Designing a nanobody against a Pseudoalteromonas DUF2383 protein

The target is a DUF2383 domain-containing protein from Pseudoalteromonas, or possibly one domain of it. Its site is mostly helical, mixing charged side chains with small hydrophobic patches, and the binder is a 112-residue nanobody.

The target sequence is MQRSEKITDIIKVLKGGIDFYSDAKDNIDSNDVRTVFQNMIDEKHKAVTDLQPFAIEEQGEIETGSDTLVDVRKTYTKVMSAIKSNEEHTYIKHLEEVEDKVLEEFDDALEESQPPQCAQVLSQLRERMQICHDKMKALQEATS

The starting nanobody is EVQLVESGGGLVQAGGSLRLSCVASGITVSNAPLAWYRQPPGNERDWVATIIDGSVHYADSVKGRFTVSRDNAKNTLYLQMNSLEPEDTATYYCWDIPNNIWGQGTLVTVSS

Computed backbone of the complex, before any changes:
Amino acid sequence: MQRSEKITDIIKVLKGGIDFYSDAKDNIDSNDVRTVFQNMIDEKHKAVTDLQPFAIEEQGEIETGSDTLVDVRKTYTKVMSAIKSNEEHTYIKHLEEVEDKVLEEFDDALEESQPPQCAQVLSQLRERMQICHDKMKALQEATS
Amino acid sequence: EVQLVESGGGLVQAGGSLRLSCVASGITVSNAPLAWYRQPPGNERDWVATIIDGSVHYADSVKGRFTVSRDNAKNTLYLQMNSLEPEDTATYYCWDIPNNIWGQGTLVTVSS
């Protein structure tokens, strides 16, 4: 029986990203940047919701955990430190790195032999996460 | 619904100038992070400039030659392009970053 794989890893990274953008949004002064961060949060919530059925297939229950990977937690520390130091380009750069990691997790899952329904959802969400990445890249360029 | 409509493209000689317009509806240009991108024929879209919180940032290739401005009364974003070079030939797009809305583009052709 084929089951979905690596879906819980994606959900953890997405939920970690939601936390990053939520904390950053609450601690910055730019209305335009805040609007983009809220969109990132909304897109990642939708992606998590869409993936939970496949997390149940993978592990028997929904995934509630946030990302515990050392590299992502290091990125969170860099983001919050840059916000405290009022270094806008720096925290946007590190948040763009979160988007790179999200795309990597989707790509890793798409390399697996997934059930067709899961693969279709993964591909659709990967396209949406590419748009999220492109928005953050635009902010990074605009603040450099 | 958000819409962006670019205009002002055309044929211009090298060294010339053009002003592009991006008329917005469904958003207020003074309250939105907006960007100009361009797509040279047969190539991917390249970043040109972004306005965020009233500040404008430019790609190195256009810095000093292109200027972004807004007319809030007309809800319009402008791209003033001076000292145009053949390498500036492209379709120019404006982009509403949060909503991921692109205009249809306006073609600029710079002849030598």

Residues are numbered sequentially along each chain, without an antibody numbering scheme. All structures here are computed, so every effect on binding is a prediction rather than a measurement. Each candidate adds mutations to the template, the best design so far.

Does the Asn31→Asp/Thr50→Val candidate match, exceed or fall short of the starting nanobody's binding? It exceeds it by a wide predicted margin and becomes the template. Position 31 in CDR1 only grazes target Asp32 in both forms, while position 50 in CDR2 stays against target Ala142. Valine replaces a hydroxyl with a methyl, which may suit alanine, but these contacts explain little and neither mutation can be credited alone.

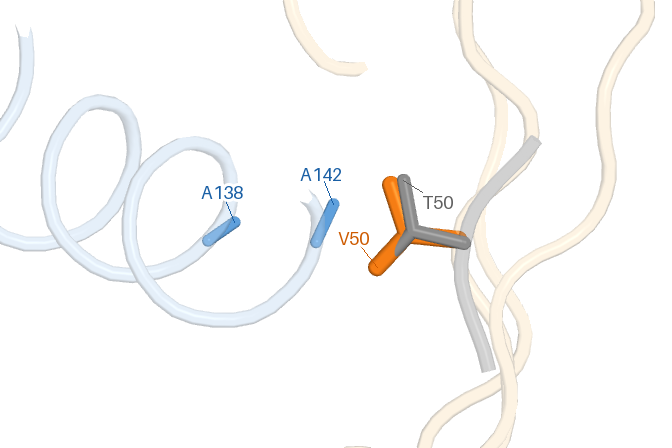
Thr50→Val near target Ala138 and Ala142, with the old side chain gray, the new one orange and target residues blue. Throughout, dashed lines are the polar contacts of just the one model drawn; the text counts only contacts that most of the models share.

Is Ile52→Tyr/His57→Leu tolerated without loss of affinity? No, predicted affinity drops sharply. In the template's CDR2, Ile52 rests on target Leu139, and His57 lies against target Ala142 and hydrogen-bonds to its backbone. The candidate has no reliable pose. Leucine's side chain cannot make that bond, and tyrosine may be too bulky.

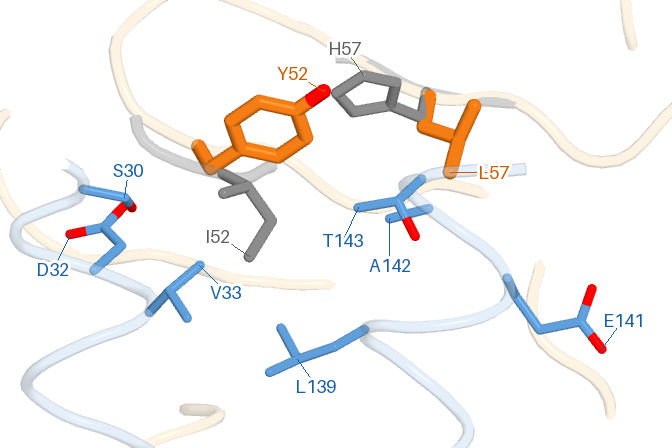
Ile52→Tyr/His57→Leu overlaid on the template's pose, near target Asp32, Leu139 and Ala142.

Is the Gly54→Lys/His57→Tyr candidate a stronger binder? No, it is predicted to be much weaker, and its placement is uncertain. Gly54 in CDR2 only brushes target Asp32. Tyrosine can donate a hydrogen bond, but its longer reach may miss the target Ala142 backbone that His57 engages. Either mutation could be responsible.

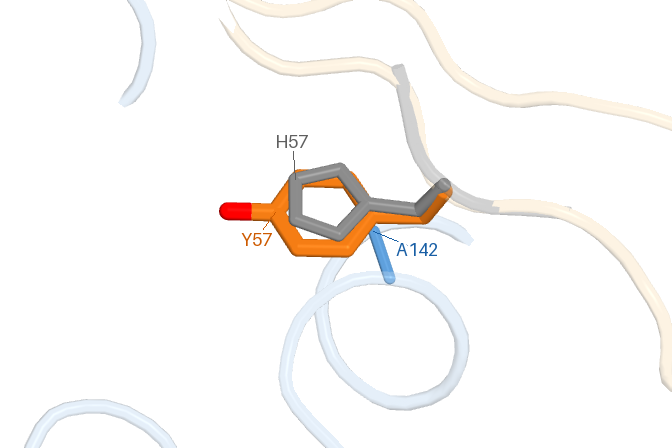
His57→Tyr overlaid on the template's pose beside target Ala142.

Is Gly54→Glu likely to hurt the interaction? Yes, it is expected to hurt badly. Glutamate finds no stable partner where glycine skirts target Asp32, and a new contact between binder Ile52 and target Ala142 does not compensate. This lone mutation suggests that the loop benefits from glycine's small size or backbone freedom.

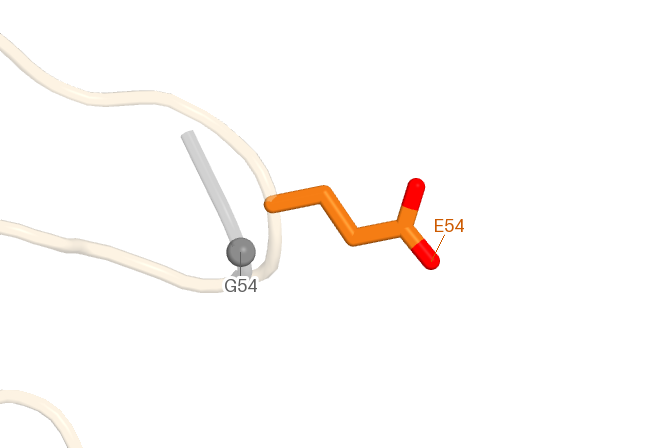
Gly54→Glu, with no target residue close enough to draw.

Does the nanobody bind better with Ala32→Pro/Val50→Ala? No, its modeled binding is far worse. Binder position 32 in CDR1 remains marginal, while the shorter Ala50 hardly reaches target Ala142, which framework Trp47 now contacts. Binder Ile52 leaves target Leu139, and the backbone of CDR3 Pro98 loses its hydrogen bond to target Asn39. Thinner packing or a stiffened CDR1 may shift the fit.

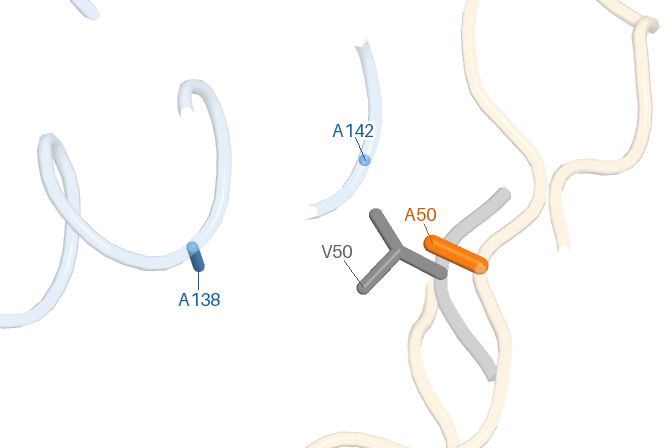
Val50→Ala near target Ala138 and Ala142.

Does Ile52→Leu/Gly54→His retain, exceed or fall short of the template's binding? It roughly retains it in the prediction, and the template stays. Leu52 keeps the contact with target Leu139 and adds Val33, while His54, like glycine, scarcely meets target Asp32. CDR3 Trp95 loses contact with target Asp134, so gains and losses may cancel.

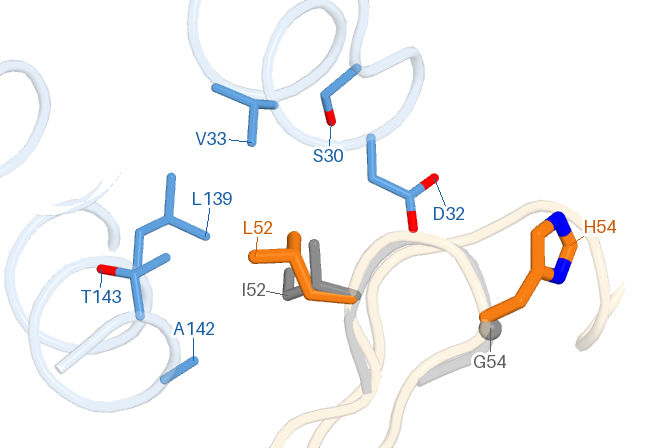
Ile52→Leu/Gly54→His near target Asp32, Val33 and Leu139.

Is Pro33→Phe/Ile97→Leu tolerated without loss of affinity? No, the computed loss is large. In CDR1, phenylalanine extends proline's contact with target Asp32 to Val36 and Leu139. In CDR3, position 97 trades packing against target Lys135 for a backbone hydrogen bond to it. Binder Ile52 loses target Leu139, Pro98 its bond to target Asn39, and Asn100 its contact with target Lys135. The new contacts seem to come at the expense of existing ones.

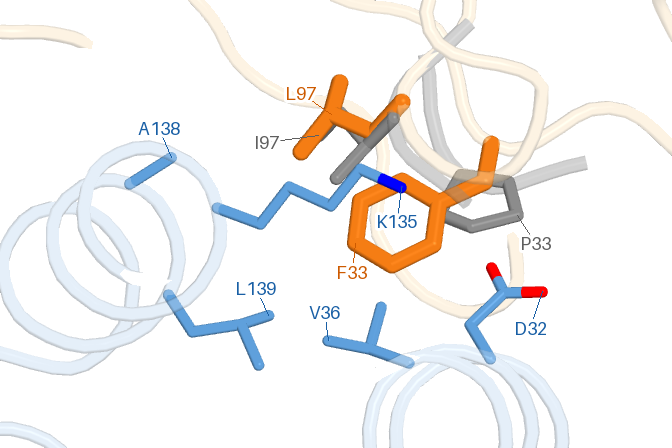
Pro33→Phe/Ile97→Leu near target Asp32, Val36, Lys135 and Leu139.

Is the Pro33→Tyr/Asn100→Asp candidate a stronger binder? No, it is predicted to be far weaker, and it docks differently. In the template, Pro33 meets target Asp32 and CDR3 Asn100 meets target Ile131 and Lys135. Now Tyr33 lies against target Phe54 and Gln117, while Asp100 forms a salt bridge with target Lys46 near the like-charged target Asp50. These contacts belong to another pose and say little about the original site.

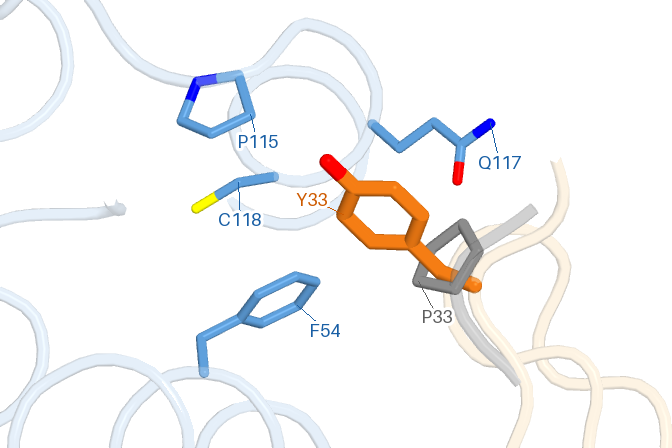
Pro33→Tyr near target Phe54 and Gln117, with the old binder overlaid on the new pose.

Is Pro33→Ile/Val50→Thr likely to hurt the interaction? Yes, severely, according to the prediction. The two positions still meet target Asp32 and Ala142, and framework Tyr37 gains a hydrogen bond to target Glu141. However, binder Ile52 leaves target Leu139 and Pro98 loses its bond to target Asn39, suggesting a shifted fit.

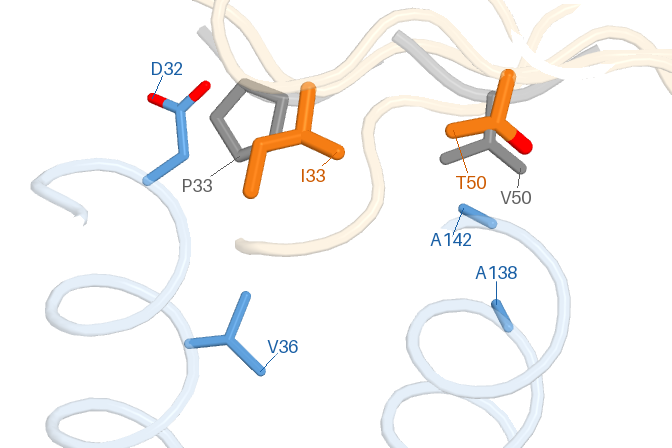
Pro33→Ile/Val50→Thr near target Asp32 and Ala142.

Does the nanobody bind better with Pro33→Met/Asp53→Arg? No, predicted binding is much worse, with no dependable pose. Binder Pro33 and CDR2 Asp53 both contact target Asp32, and Asp53 hydrogen-bonds to its backbone and to target Ser30. Arginine might seem a better partner for an acidic patch, but probably cannot reproduce those short-range bonds. Methionine may also contribute.

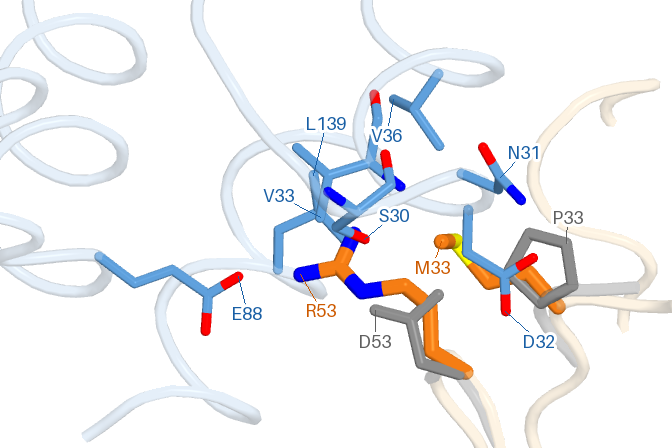
Pro33→Met/Asp53→Arg overlaid on the template's pose, near target Ser30, Asp32 and Glu88.

Does Asp53→Ser/Pro98→Ala retain, exceed or fall short of the template's binding? It falls far short in the prediction and cannot be placed reliably. Serine removes the like charge beside target Asp32 but may be too short for aspartate's hydrogen bonds. Alanine removes the Pro98 ring, which rests on target Thr35 and may position the binder backbone for bonds to target Asn39 and Lys135.

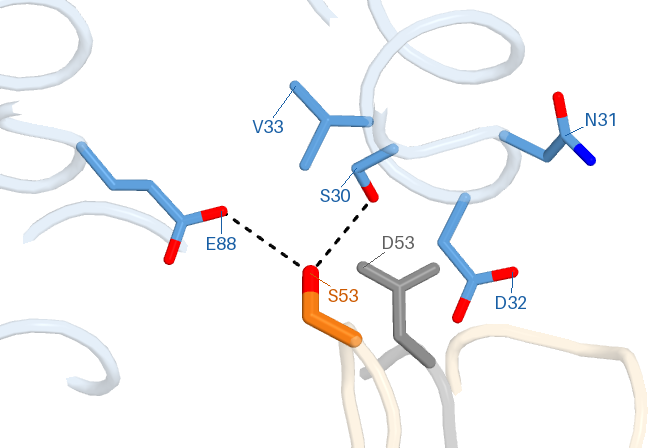
Asp53→Ser near target Ser30, Asp32 and Glu88.

Is Asp31→Asn/Pro33→Asn tolerated without loss of affinity? No, expected affinity falls steeply, and no clear pose emerges. Binder Asp31 has only a glancing contact with target Asp32, whereas Pro33 sits against it. A polar amide may replace that nonpolar ring poorly, though reverting position 31 could also matter.

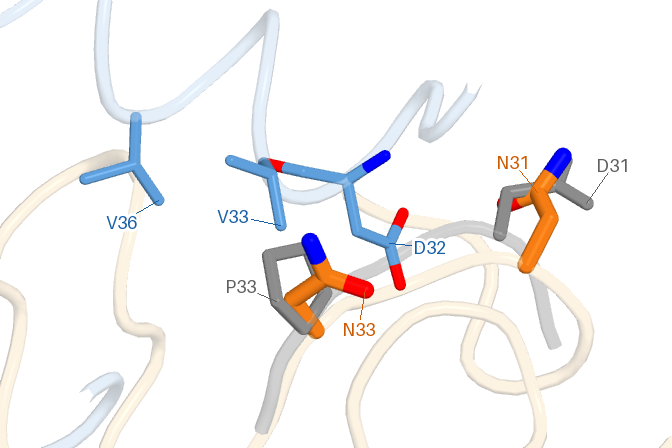
Asp31→Asn/Pro33→Asn overlaid on the template's pose, near target Asp32, Val33 and Val36.

Is the Gly54→Gln/Pro98→Tyr candidate a stronger binder? No, it is computed to be much weaker, with an unresolved pose. Glutamine adds a side chain at the fringe of target Asp32, and tyrosine puts a large ring where proline fits against target Thr35. Crowding or altered loop shape could explain the loss.

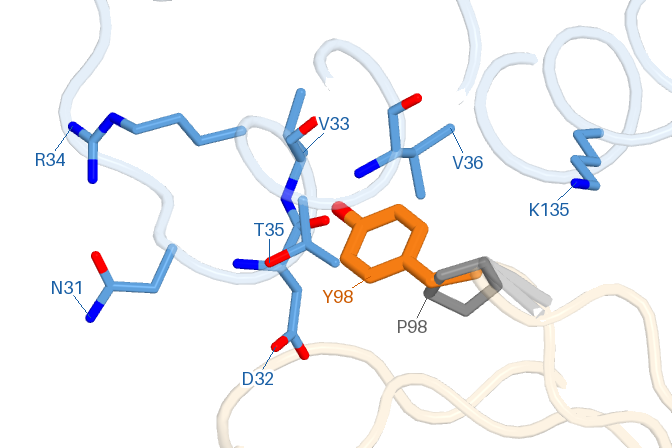
Pro98→Tyr overlaid on the template's pose, near target Thr35, Val36 and Lys135.

Is Ile52→Leu on its own likely to hurt the interaction? No, it is predicted to help, and this candidate becomes the template. Leucine keeps target Leu139 and also reaches Asp32 and Val33, so branching farther from the backbone seems to fit better. The comparison also suggests that His54 cancels this benefit when the two are paired.

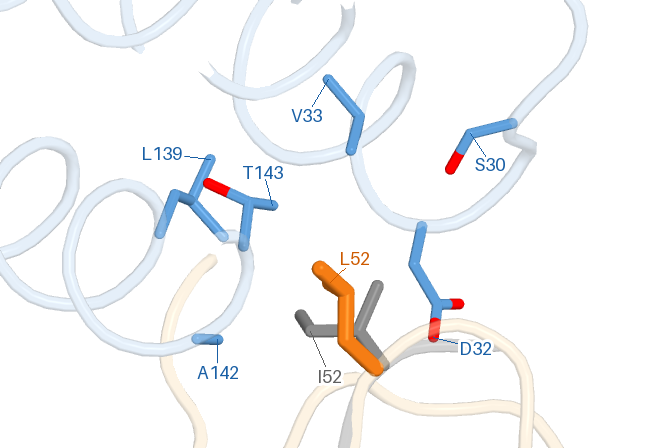
Ile52→Leu near target Asp32, Val33 and Leu139.

Does the nanobody bind better with Asp31→Lys/Asn100→Asp? No, modeled binding is worse. Position 31 still just skims target Asp32, and position 100 keeps target Ile131 and Lys135. Both new charges look complementary, yet neither forms a salt bridge, and the contacts leave the decline unexplained.

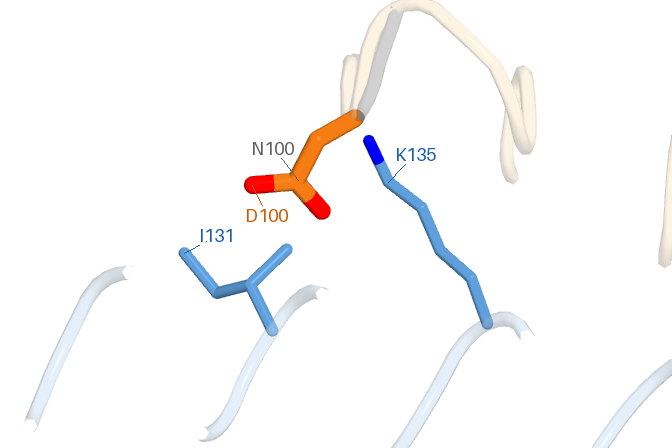
Asn100→Asp beside target Ile131 and Lys135.

Does Pro33→Ile/Leu52→Phe retain, exceed or fall short of the template's binding? Its predicted binding falls far short, without a trustworthy pose. Both mutations add bulk beside target Asp32. Phenylalanine, like tyrosine earlier, may overfill the space by target Val33 and Leu139, but Ile33 also appears in another much weaker prediction.

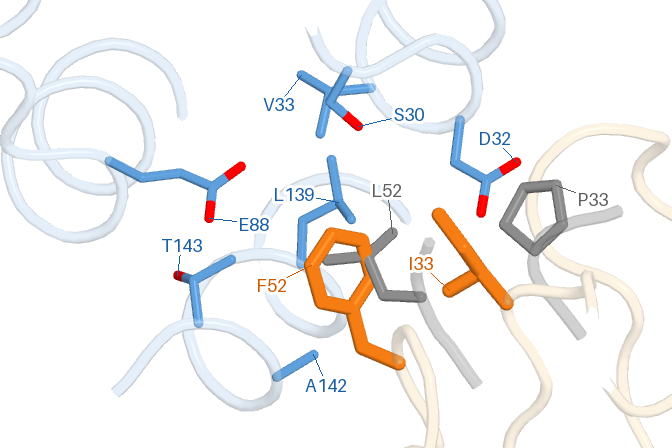
Pro33→Ile/Leu52→Phe overlaid on the template's pose, near target Asp32, Val33 and Leu139.

Is Pro33→Leu/Val50→Thr tolerated without loss of affinity? Yes, predicted affinity even improves, and both mutations enter the template. Leu33 and Thr50 keep the contacts with target Asp32 and Ala142. Binder Tyr37 gains a hydrogen bond to target Glu141 and Asp53 one to the backbone of target Asn31, although Leu52 loses target Val33 and Leu139. The Tyr37 bond also appears with Pro33→Ile/Val50→Thr, so the difference may lie in leucine's shape at 33, its pairing with Leu52, or both.

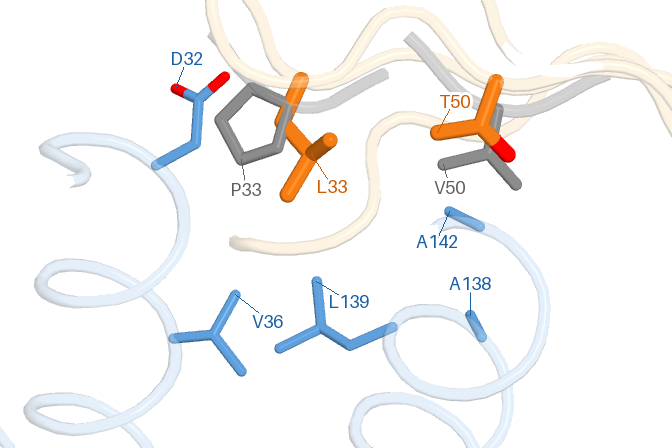
Pro33→Leu/Val50→Thr near target Asp32, Leu139 and Ala142.

Is the Ile97→Tyr candidate a stronger binder? No, it is predicted to be far weaker, and the template stays. Ile97 lies against target Lys135, whereas the tyrosine candidate has no credible pose. A compact branched side chain probably suits this stretch of helix better than a long aromatic one.

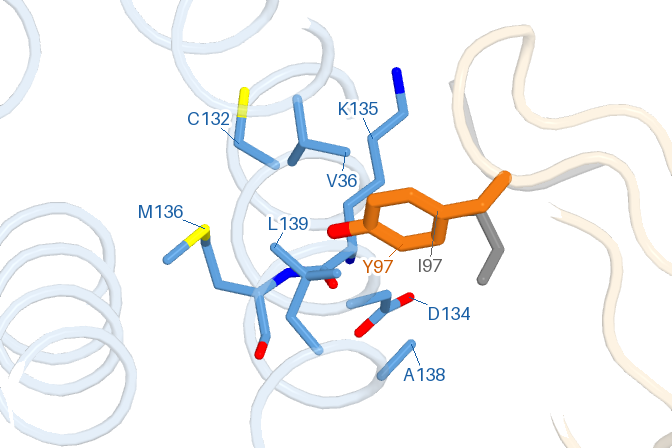
Ile97→Tyr overlaid on the template's pose, near target Lys135, Ala138 and Leu139.

The best design overall carries Asn31→Asp/Pro33→Leu/Ile52→Leu, with position 50 back at threonine. Its modeled interface is confident, and its predicted binding is far better than at the start.

Its sequence is EVQLVESGGGLVQAGGSLRLSCVASGITVSDALLAWYRQPPGNERDWVATILDGSVHYADSVKGRFTVSRDNAKNTLYLQMNSLEPEDTATYYCWDIPNNIWGQGTLVTVSS

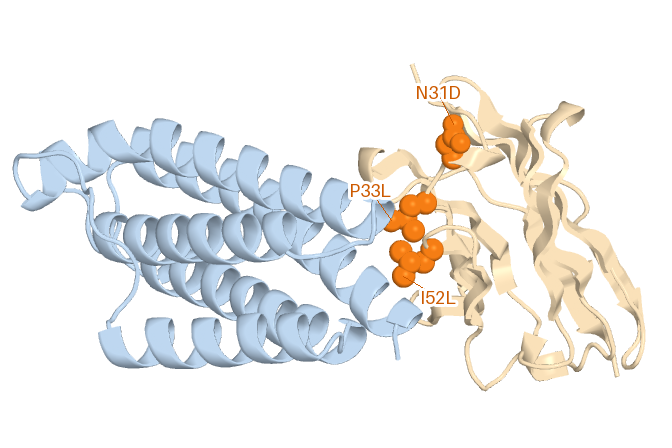
The final complex, with the target pale blue, the binder pale orange and side chains that differ from the start as orange spheres.

What does this target want from a binder? Around target Ser30 and Asp32, the predictions favor aliphatic packing from Leu33 and Leu52, hydrogen bonds from Asp53 despite the nearby negative charges, and glycine at 54. At target Glu141 and Ala142, they favor the aromatic Tyr37 and Trp47, a small branched side chain at 50, and His57 bonding to the backbone. In CDR3, they favor Trp95, Ile97 and Asn100 along the target helix from Ile131 to Ala138, with Pro98 against target Thr35. Asp31 accompanies the improvements but has no clear role of its own.

The predictions argue against aromatic rings at binder positions 33, 52, 97 and 98, against replacing Asp53, Gly54 or His57, and against choosing charges merely to oppose a neighbor. Most of these warnings rest on paired mutations, and only Gly54→Glu and Ile97→Tyr are isolated as predicted losses.